# Side-chain swaps in a minibinder against a Sphingobium DUF86 protein

Target, a DUF86 domain-containing protein from Sphingobium: MRIADRDANRLELILQLIADIERRLATMTIEMFLADRDERDLTAYRLATIGEETRQLSDALKNRHDLPWIQIYGMRNVVFHDYVSVDPDLIWGVAKSRLAALEAMCRAELDQHPS

Starting design, a 78-residue minibinder: MTEEKFREVYKKAKKFKKGVEAGALTTDEVYYLAFVYVSYLIMMANDKTLPKEVREKSQKLVDELDAVLKAYDERQRQ

This is the structural model for those sequences.
């Protein structure tokens, strides 16, 4: 198996998850989000999946970009017992304002390395 | 966010920073706590209901943590 093919598959999944988060939250206020446990749980799940998929990207890919990799990896644990101790507005803040650079990186890599 | 939450997060984030610098934390602890503390500090740095001094302290610590975590990441990869 080629590393570039695995990276491309992960990048596409990350982009899909980011798009799903953006679509669900585009018509919500923070007040609506905080009141809706199902949306909070769904968003946390998607963030955790993004964190794990990002962690598994190759080092070669990561070395091409200056992203806060360590913080992104940490999202993978947001759905465990530690999730219940995290303020829901932190989940909102990450989802609304901290994914743009990761999204841009994914698009740039897929445009340069089409499968 | 409140000033009381800021004081709690700021104190813990500074201890976390020292822990990373000293090599005293597991990789999983570094990853998760970096996510939590940097995220809270960014939220506080941008929360206009908080005093300007608090927002500026929060942003300064984000910058310090980013530098420390970047160095940590490079050590993990070589």
């Amino acid at each position: 198996m080629r590393i570039a093919d695995r990276d491309a598959n992960r990048l596409e999944l990350i982009l899909q998850l980011i798009a799903d988060i953006e679509r669900r939250l585009a018509t919500m206020t923070i007040e609506m989000f905080l009141a809706d446990r199902d949306e909070r749980d769904l968003t946390a799940y998607r963030l955790a999946t993004i964190g794990e998929e990002t962690r598994q990207l190759s080092d070669a890919l990561k070395n091409r970009h200056d992203l806060p990799w360590i913080q992104i990896y940490g999202m993978r644990n947001v759905v465990f017992h530690d999730y219940v101790s995290v303020d829901p507005d932190l989940i909102w803040g990450v989802a609304k304002s901290r994914l743009a650079a990761l999204e841009a990186m994914c698009r740039a890599e897929l445009d340069q390395h089409p499968s | 966010m409140t000033e009381e939450k800021f004081r709690e997060v700021y104190k813990k984030a500074k201890k976390f920073k020292k822990g990373v610098e000293a090599g005293a934390l597991t990789t999983d602890e570094v990853y998760y706590l970096a996510f939590v503390y940097v995220s809270y500090l960014i939220m506080m740095a941008n929360d206009k209901t908080l005093p300007k001094e608090v927002r500026e302290k929060s942003q300064k610590l984000v910058d310090e943590l980013d530098a420390v975590l970047k160095a940590y990441d490079e050590r993990q990869r070589q």

The site was mostly helical, with a loop carrying Y83, V84, V86 and D87. The target offered nonpolar surface at I70 and around G74, M75, L90 and V94, along with charged side chains such as D59, D66, R76 and R98. The binder met it mainly through helices 2 and 3.

All structures and outcomes here were computed, not measured, and real binding may differ. Each variant was compared with its parent, the best design at that point.

## 1. L69V

Binder L69, in helix 3, lay against target Q71 and was shortened to valine. Predicted affinity fell.

The valine only grazed target I70. The binder's K70 and R77 lost their links to target D66 and N63, while its Y40 and M43 gained contacts with target D89 and G93. A side chain branched so near the backbone may have shifted how helix 3 sat.

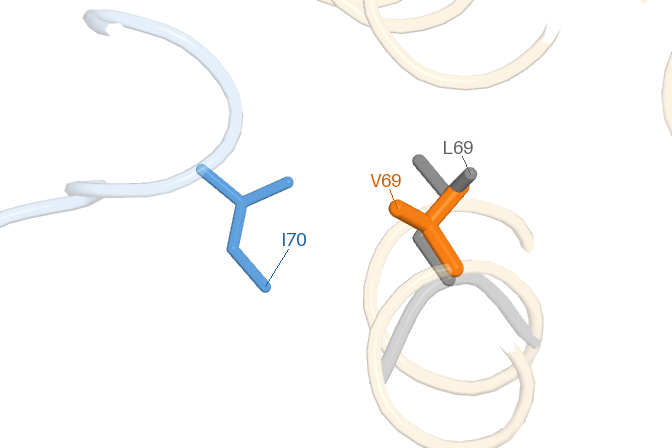
L69V beside target I70, with the old binder laid onto the new pose, the old side chain gray, the new one orange and the target blue. In every panel, a dashed line is a polar contact in that particular model; the discussion ignores those that don't recur across predictions.

## 2. T27V

Binder T27, in helix 2, had no lasting contact with the target and became valine. Predicted affinity held about level, and the parent was kept.

The valine found no partner either, although binder M43 picked up target G93. Trading a hydroxyl for a methyl probably mattered little outside the contact surface.

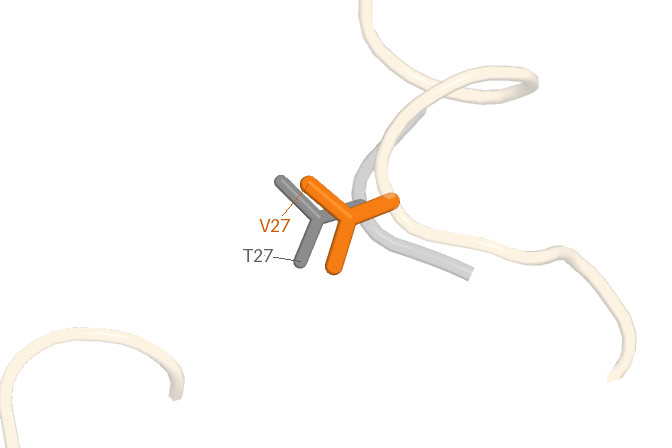
T27V, with no target residue close enough to draw.

## 3. E29Q

Glutamine replaced binder E29, a helix 2 residue without a steady target partner. The variant came out ahead in the prediction and became the parent.

Q29 made no steady contact either. Binder K5 lost its salt bridge to target D87, and binder F35 its contact with target Q71, so the contacts did not explain the gain. Removing a negative charge may have helped at longer range.

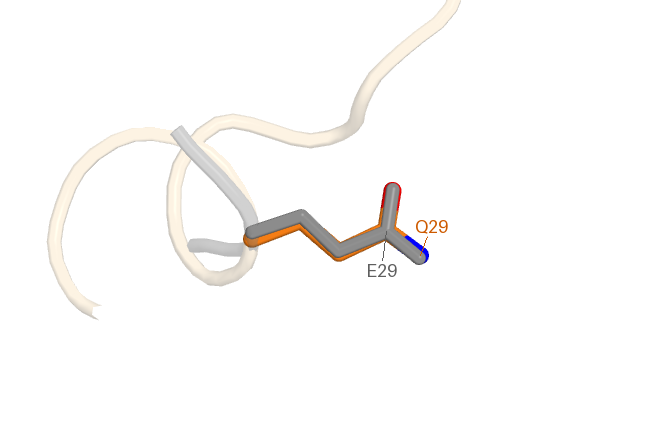
E29Q, with no target residue within drawing distance.

## 4. L69G

Binder L69, still resting on target Q71, was cut back to glycine. Predicted affinity increased, and the swap was carried forward with E29Q.

G69 only brushed target I70, and binder Y72 eased off that residue. Elsewhere, binder K5 regained its salt bridge to target D87, and binder Y32 and L33 settled against target V84. Glycine usually destabilizes a helix, but removing the side chain may have let the binder seat itself in a way that neither leucine nor valine allowed.

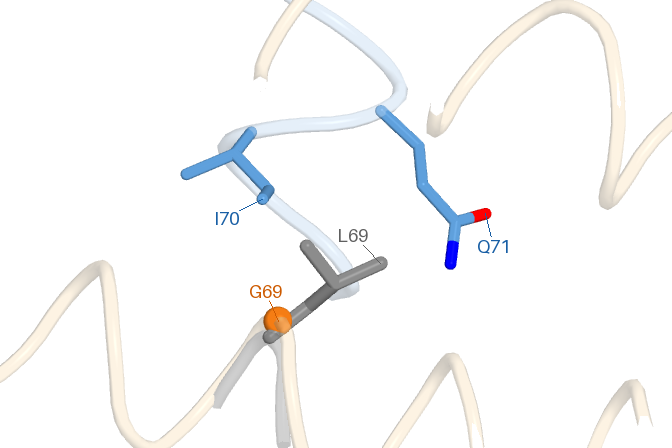
L69G with target I70 and Q71.

## 5. K70T

Binder K70, in helix 3, formed a salt bridge with target D66 and was swapped for threonine. Predicted affinity fell sharply.

T70 held no steady contact, and binder Y32 and V36 came away from target V84 and V86. A short, neutral side chain could not replace the charge pair, which had probably helped position the whole binder.

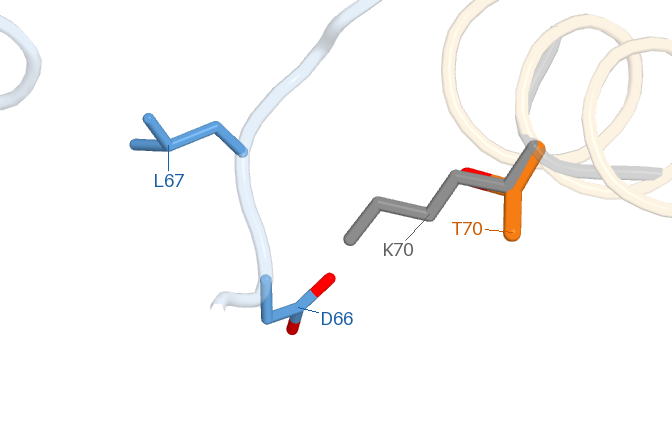
K70T with target D66 and L67.

## 6. L33M

Methionine replaced binder L33, which leaned on target V84 from helix 2. The predicted effect was roughly neutral, and leucine stayed.

M33 had no consistent target contact, suggesting that this position's touch on V84 contributed little.

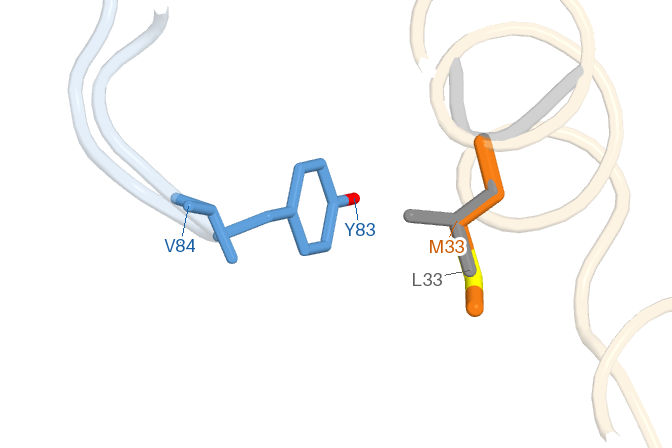
L33M with target Y83 and V84.

## 7. R77E

Binder R77, near the end of helix 3, lay against target D59 and hydrogen-bonded to target N63. With glutamate in its place, the variant came out far behind in the prediction.

E77 kept neither contact, and binder M43 parted from target D89. Glutamate lacks arginine's reach and hydrogen-bond donors, and its charge was probably unwelcome near the acidic D59.

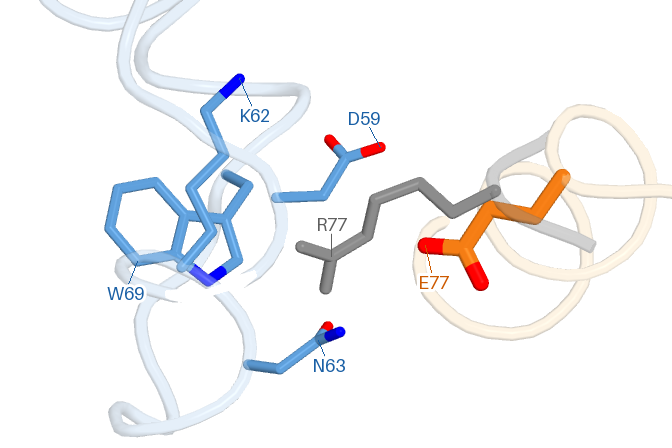
R77E with target D59, K62, N63 and W69.

## 8. Y72E

Binder Y72, in helix 3, only skimmed target I70 and was changed to glutamate. Predicted affinity decreased.

E72 did not engage the target, although binder D73 and R77 gained contacts with target W69 and K62. The ring may have sheltered I70 or supported the binder's own fold, but the contacts left the cause unclear.

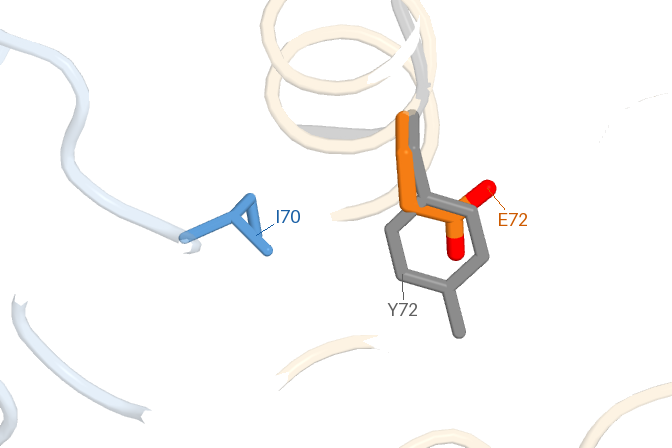
Y72E with target I70.

## 9. Y40I

Binder Y40, in helix 2, touched target D87 and L90 and hydrogen-bonded to both the side chain and backbone of D87. Swapping it for isoleucine had a negative predicted effect.

I40 retained only the L90 contact. Binder K5 also lost its salt bridge to D87, and binder V36 left target V86. Isoleucine supplied nonpolar bulk, but the tyrosine hydroxyl was likely what secured this part of the target loop.

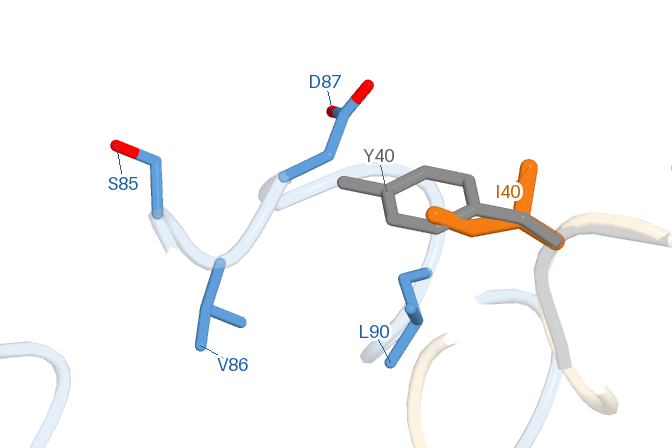
Y40I with target S85, V86, D87 and L90.

## 10. F35W

Binder F35, in helix 2, nestled among target Q71, G74, M75, V78, L90 and V94 and was enlarged to tryptophan. Predicted affinity decreased steeply.

W35 touched the same residues, and binder Y32 added target V78, so no lost contact accounted for the result. The pocket may have suited a phenyl ring closely and accepted the larger indole only with strain.

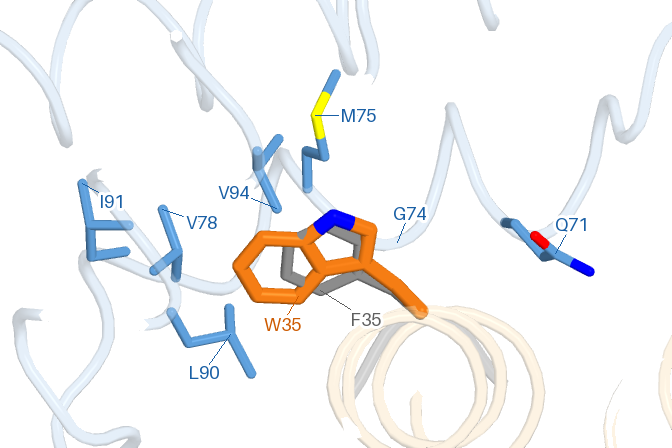
F35W among target Q71, G74, M75, V78, L90, I91 and V94.

## 11. R77P

Proline replaced binder R77, the partner of target D59 and N63. The predicted effect was strongly negative.

P77 had no stable contact, and binder M43 again lost target D89. Since glutamate had done the same, the missing arginine was the likeliest shared cause, though proline may also have disturbed the helix end.

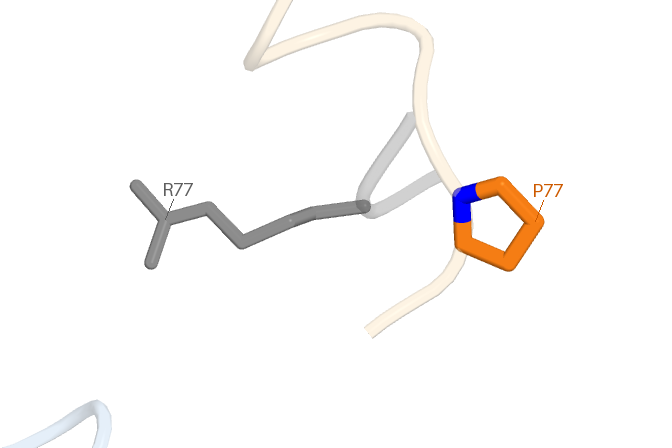
R77P, with the old binder laid onto the new pose and no target residue near enough to draw.

## 12. A34F

Binder A34, in helix 2, made glancing contact with target I70 and Q71 and became phenylalanine. In the prediction, this variant came out far behind the parent.

F34 pressed against target I70, as binder Y72 now did too. The added contact did not help, perhaps because the ring crowded a narrow gap better suited to alanine.

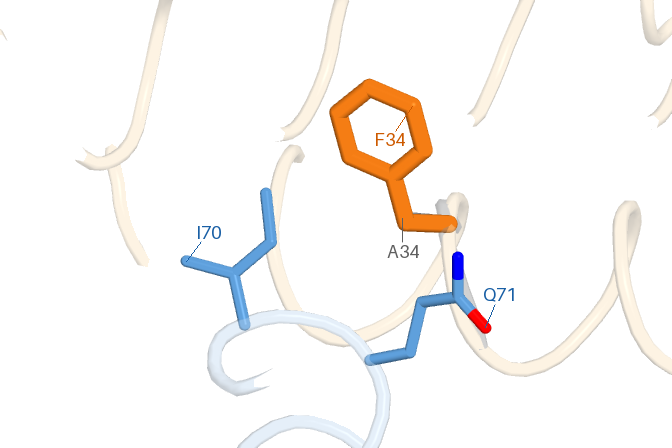
A34F with target I70 and Q71.

## 13. F35Q

Binder F35, seated in the largely nonpolar pocket around target M75, L90 and V94, was swapped for glutamine. Predicted affinity fell by a wide margin.

The complex could not be modelled reliably, so no new contacts could be assigned. A polar amide was probably a poor substitute for the ring. Together with F35W, this suggested a pocket selective for both size and nonpolar character.

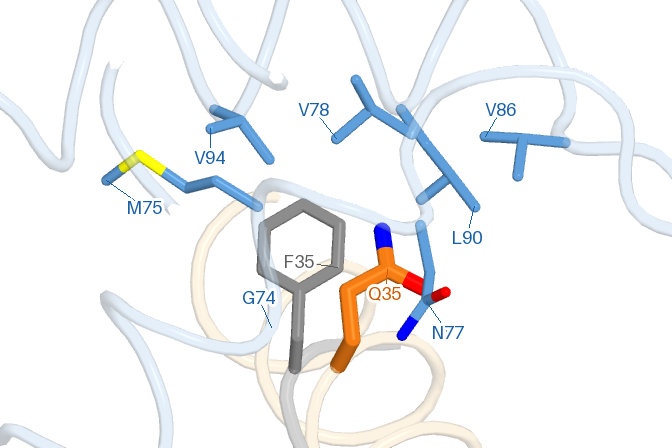
F35Q with target G74, M75, N77, V78, V86, L90 and V94.

## 14. D73V

Valine replaced binder D73, which sat against target I70 from helix 3. There was a large decrease in predicted affinity.

V73 still met I70, binder A34 joined it, and binder R77 formed a salt bridge with target D59. However, binder V36 lost target V86, and binder Y40 its hydrogen bond to the backbone of target D87. The branched side chain may have tipped the binder toward I70 and away from the loop.

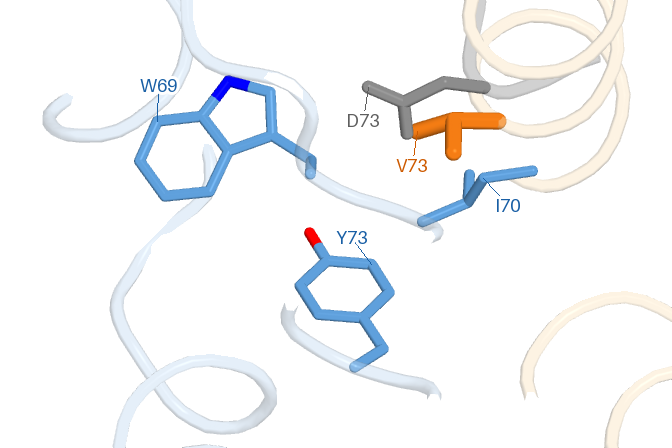
D73V with target W69, I70 and Y73.

## 15. Y32G

Binder Y32, in helix 2, contacted target N77, H81 and V84 and hydrogen-bonded to the V84 backbone. When it was reduced to glycine, predicted affinity fell heavily.

G32 scarcely reached N77. Binder K5, L33 and F35 lost target D87, V84 and Q71 respectively, while binder R77 gained target K62. The tyrosine appeared to be an anchor that also held other contacts in place.

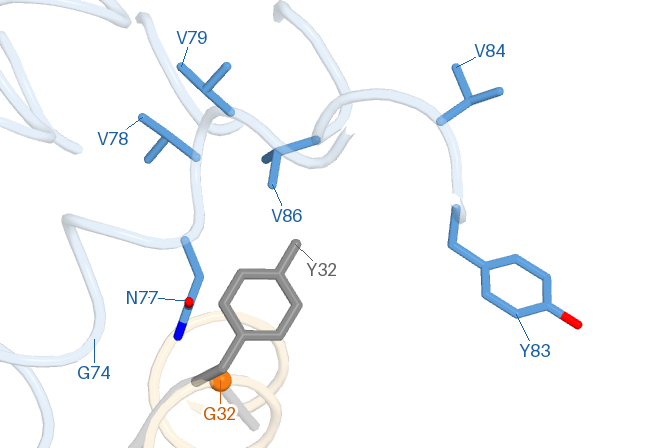
Y32G with target G74, N77, V78, V79, Y83, V84 and V86.

## 16. Y31E

Binder Y31, in helix 2, rested on target I70 and Y73 and was swapped for glutamate. Predicted affinity rose, and the swap was kept.

E31 preserved both contacts and added a salt bridge to target R76, which also paired with binder D28. Its methylene groups apparently covered enough of the nonpolar surface, while its carboxylate supplied a complementary charge that tyrosine lacked.

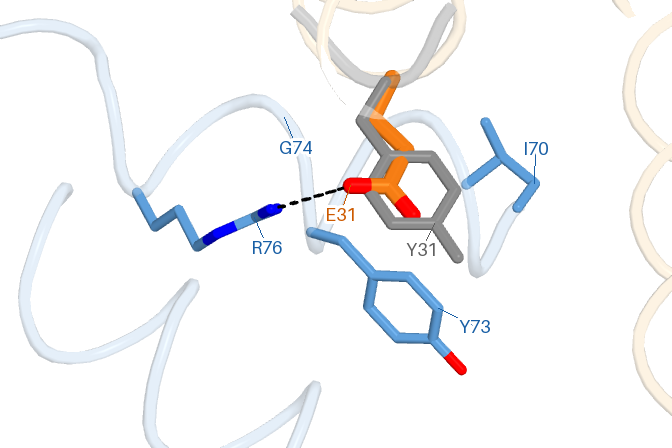
Y31E with target I70, Y73, G74 and R76.

## The final design

The best design combined E29Q, Y31E and L69G. It came out far ahead of the start in the prediction, with a confidently modelled interface.

Final sequence: MTEEKFREVYKKAKKFKKGVEAGALTTDQVEYLAFVYVSYLIMMANDKTLPKEVREKSQKLVDELDAVGKAYDERQRQ

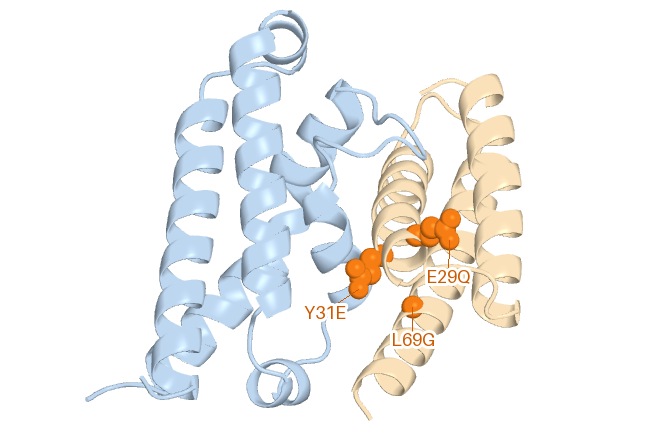
The whole final complex, with the target pale blue, the binder pale orange and the E29Q, Y31E and L69G changes as orange spheres.

## What this target wants from a binder

The predictions favored an aromatic core on binder helix 2: phenylalanine at 35 in the target's nonpolar pocket, flanked by tyrosines at 32 and 40 that hydrogen-bonded to the target loop at V84 and D87. They also favored complementary side chains around that core, with binder E31 facing target R76, binder K70 facing target D66, and binder R77 reaching target D59 and N63.

Elsewhere on the binder, they preferred alanine to phenylalanine at 34, glycine to leucine or valine at 69, and glutamine to glutamate at 29. Positions 27 and 33 tolerated the conservative swaps tried.

The changes to avoid, by these predictions, were a larger or polar residue at 35, loss of the tyrosine at 32, 40 or 72, valine at 69 or 73, and removal of the long basic side chains at 70 and 77. Extra contact alone did not reliably raise predicted affinity; the fit of size and charge appeared to matter more.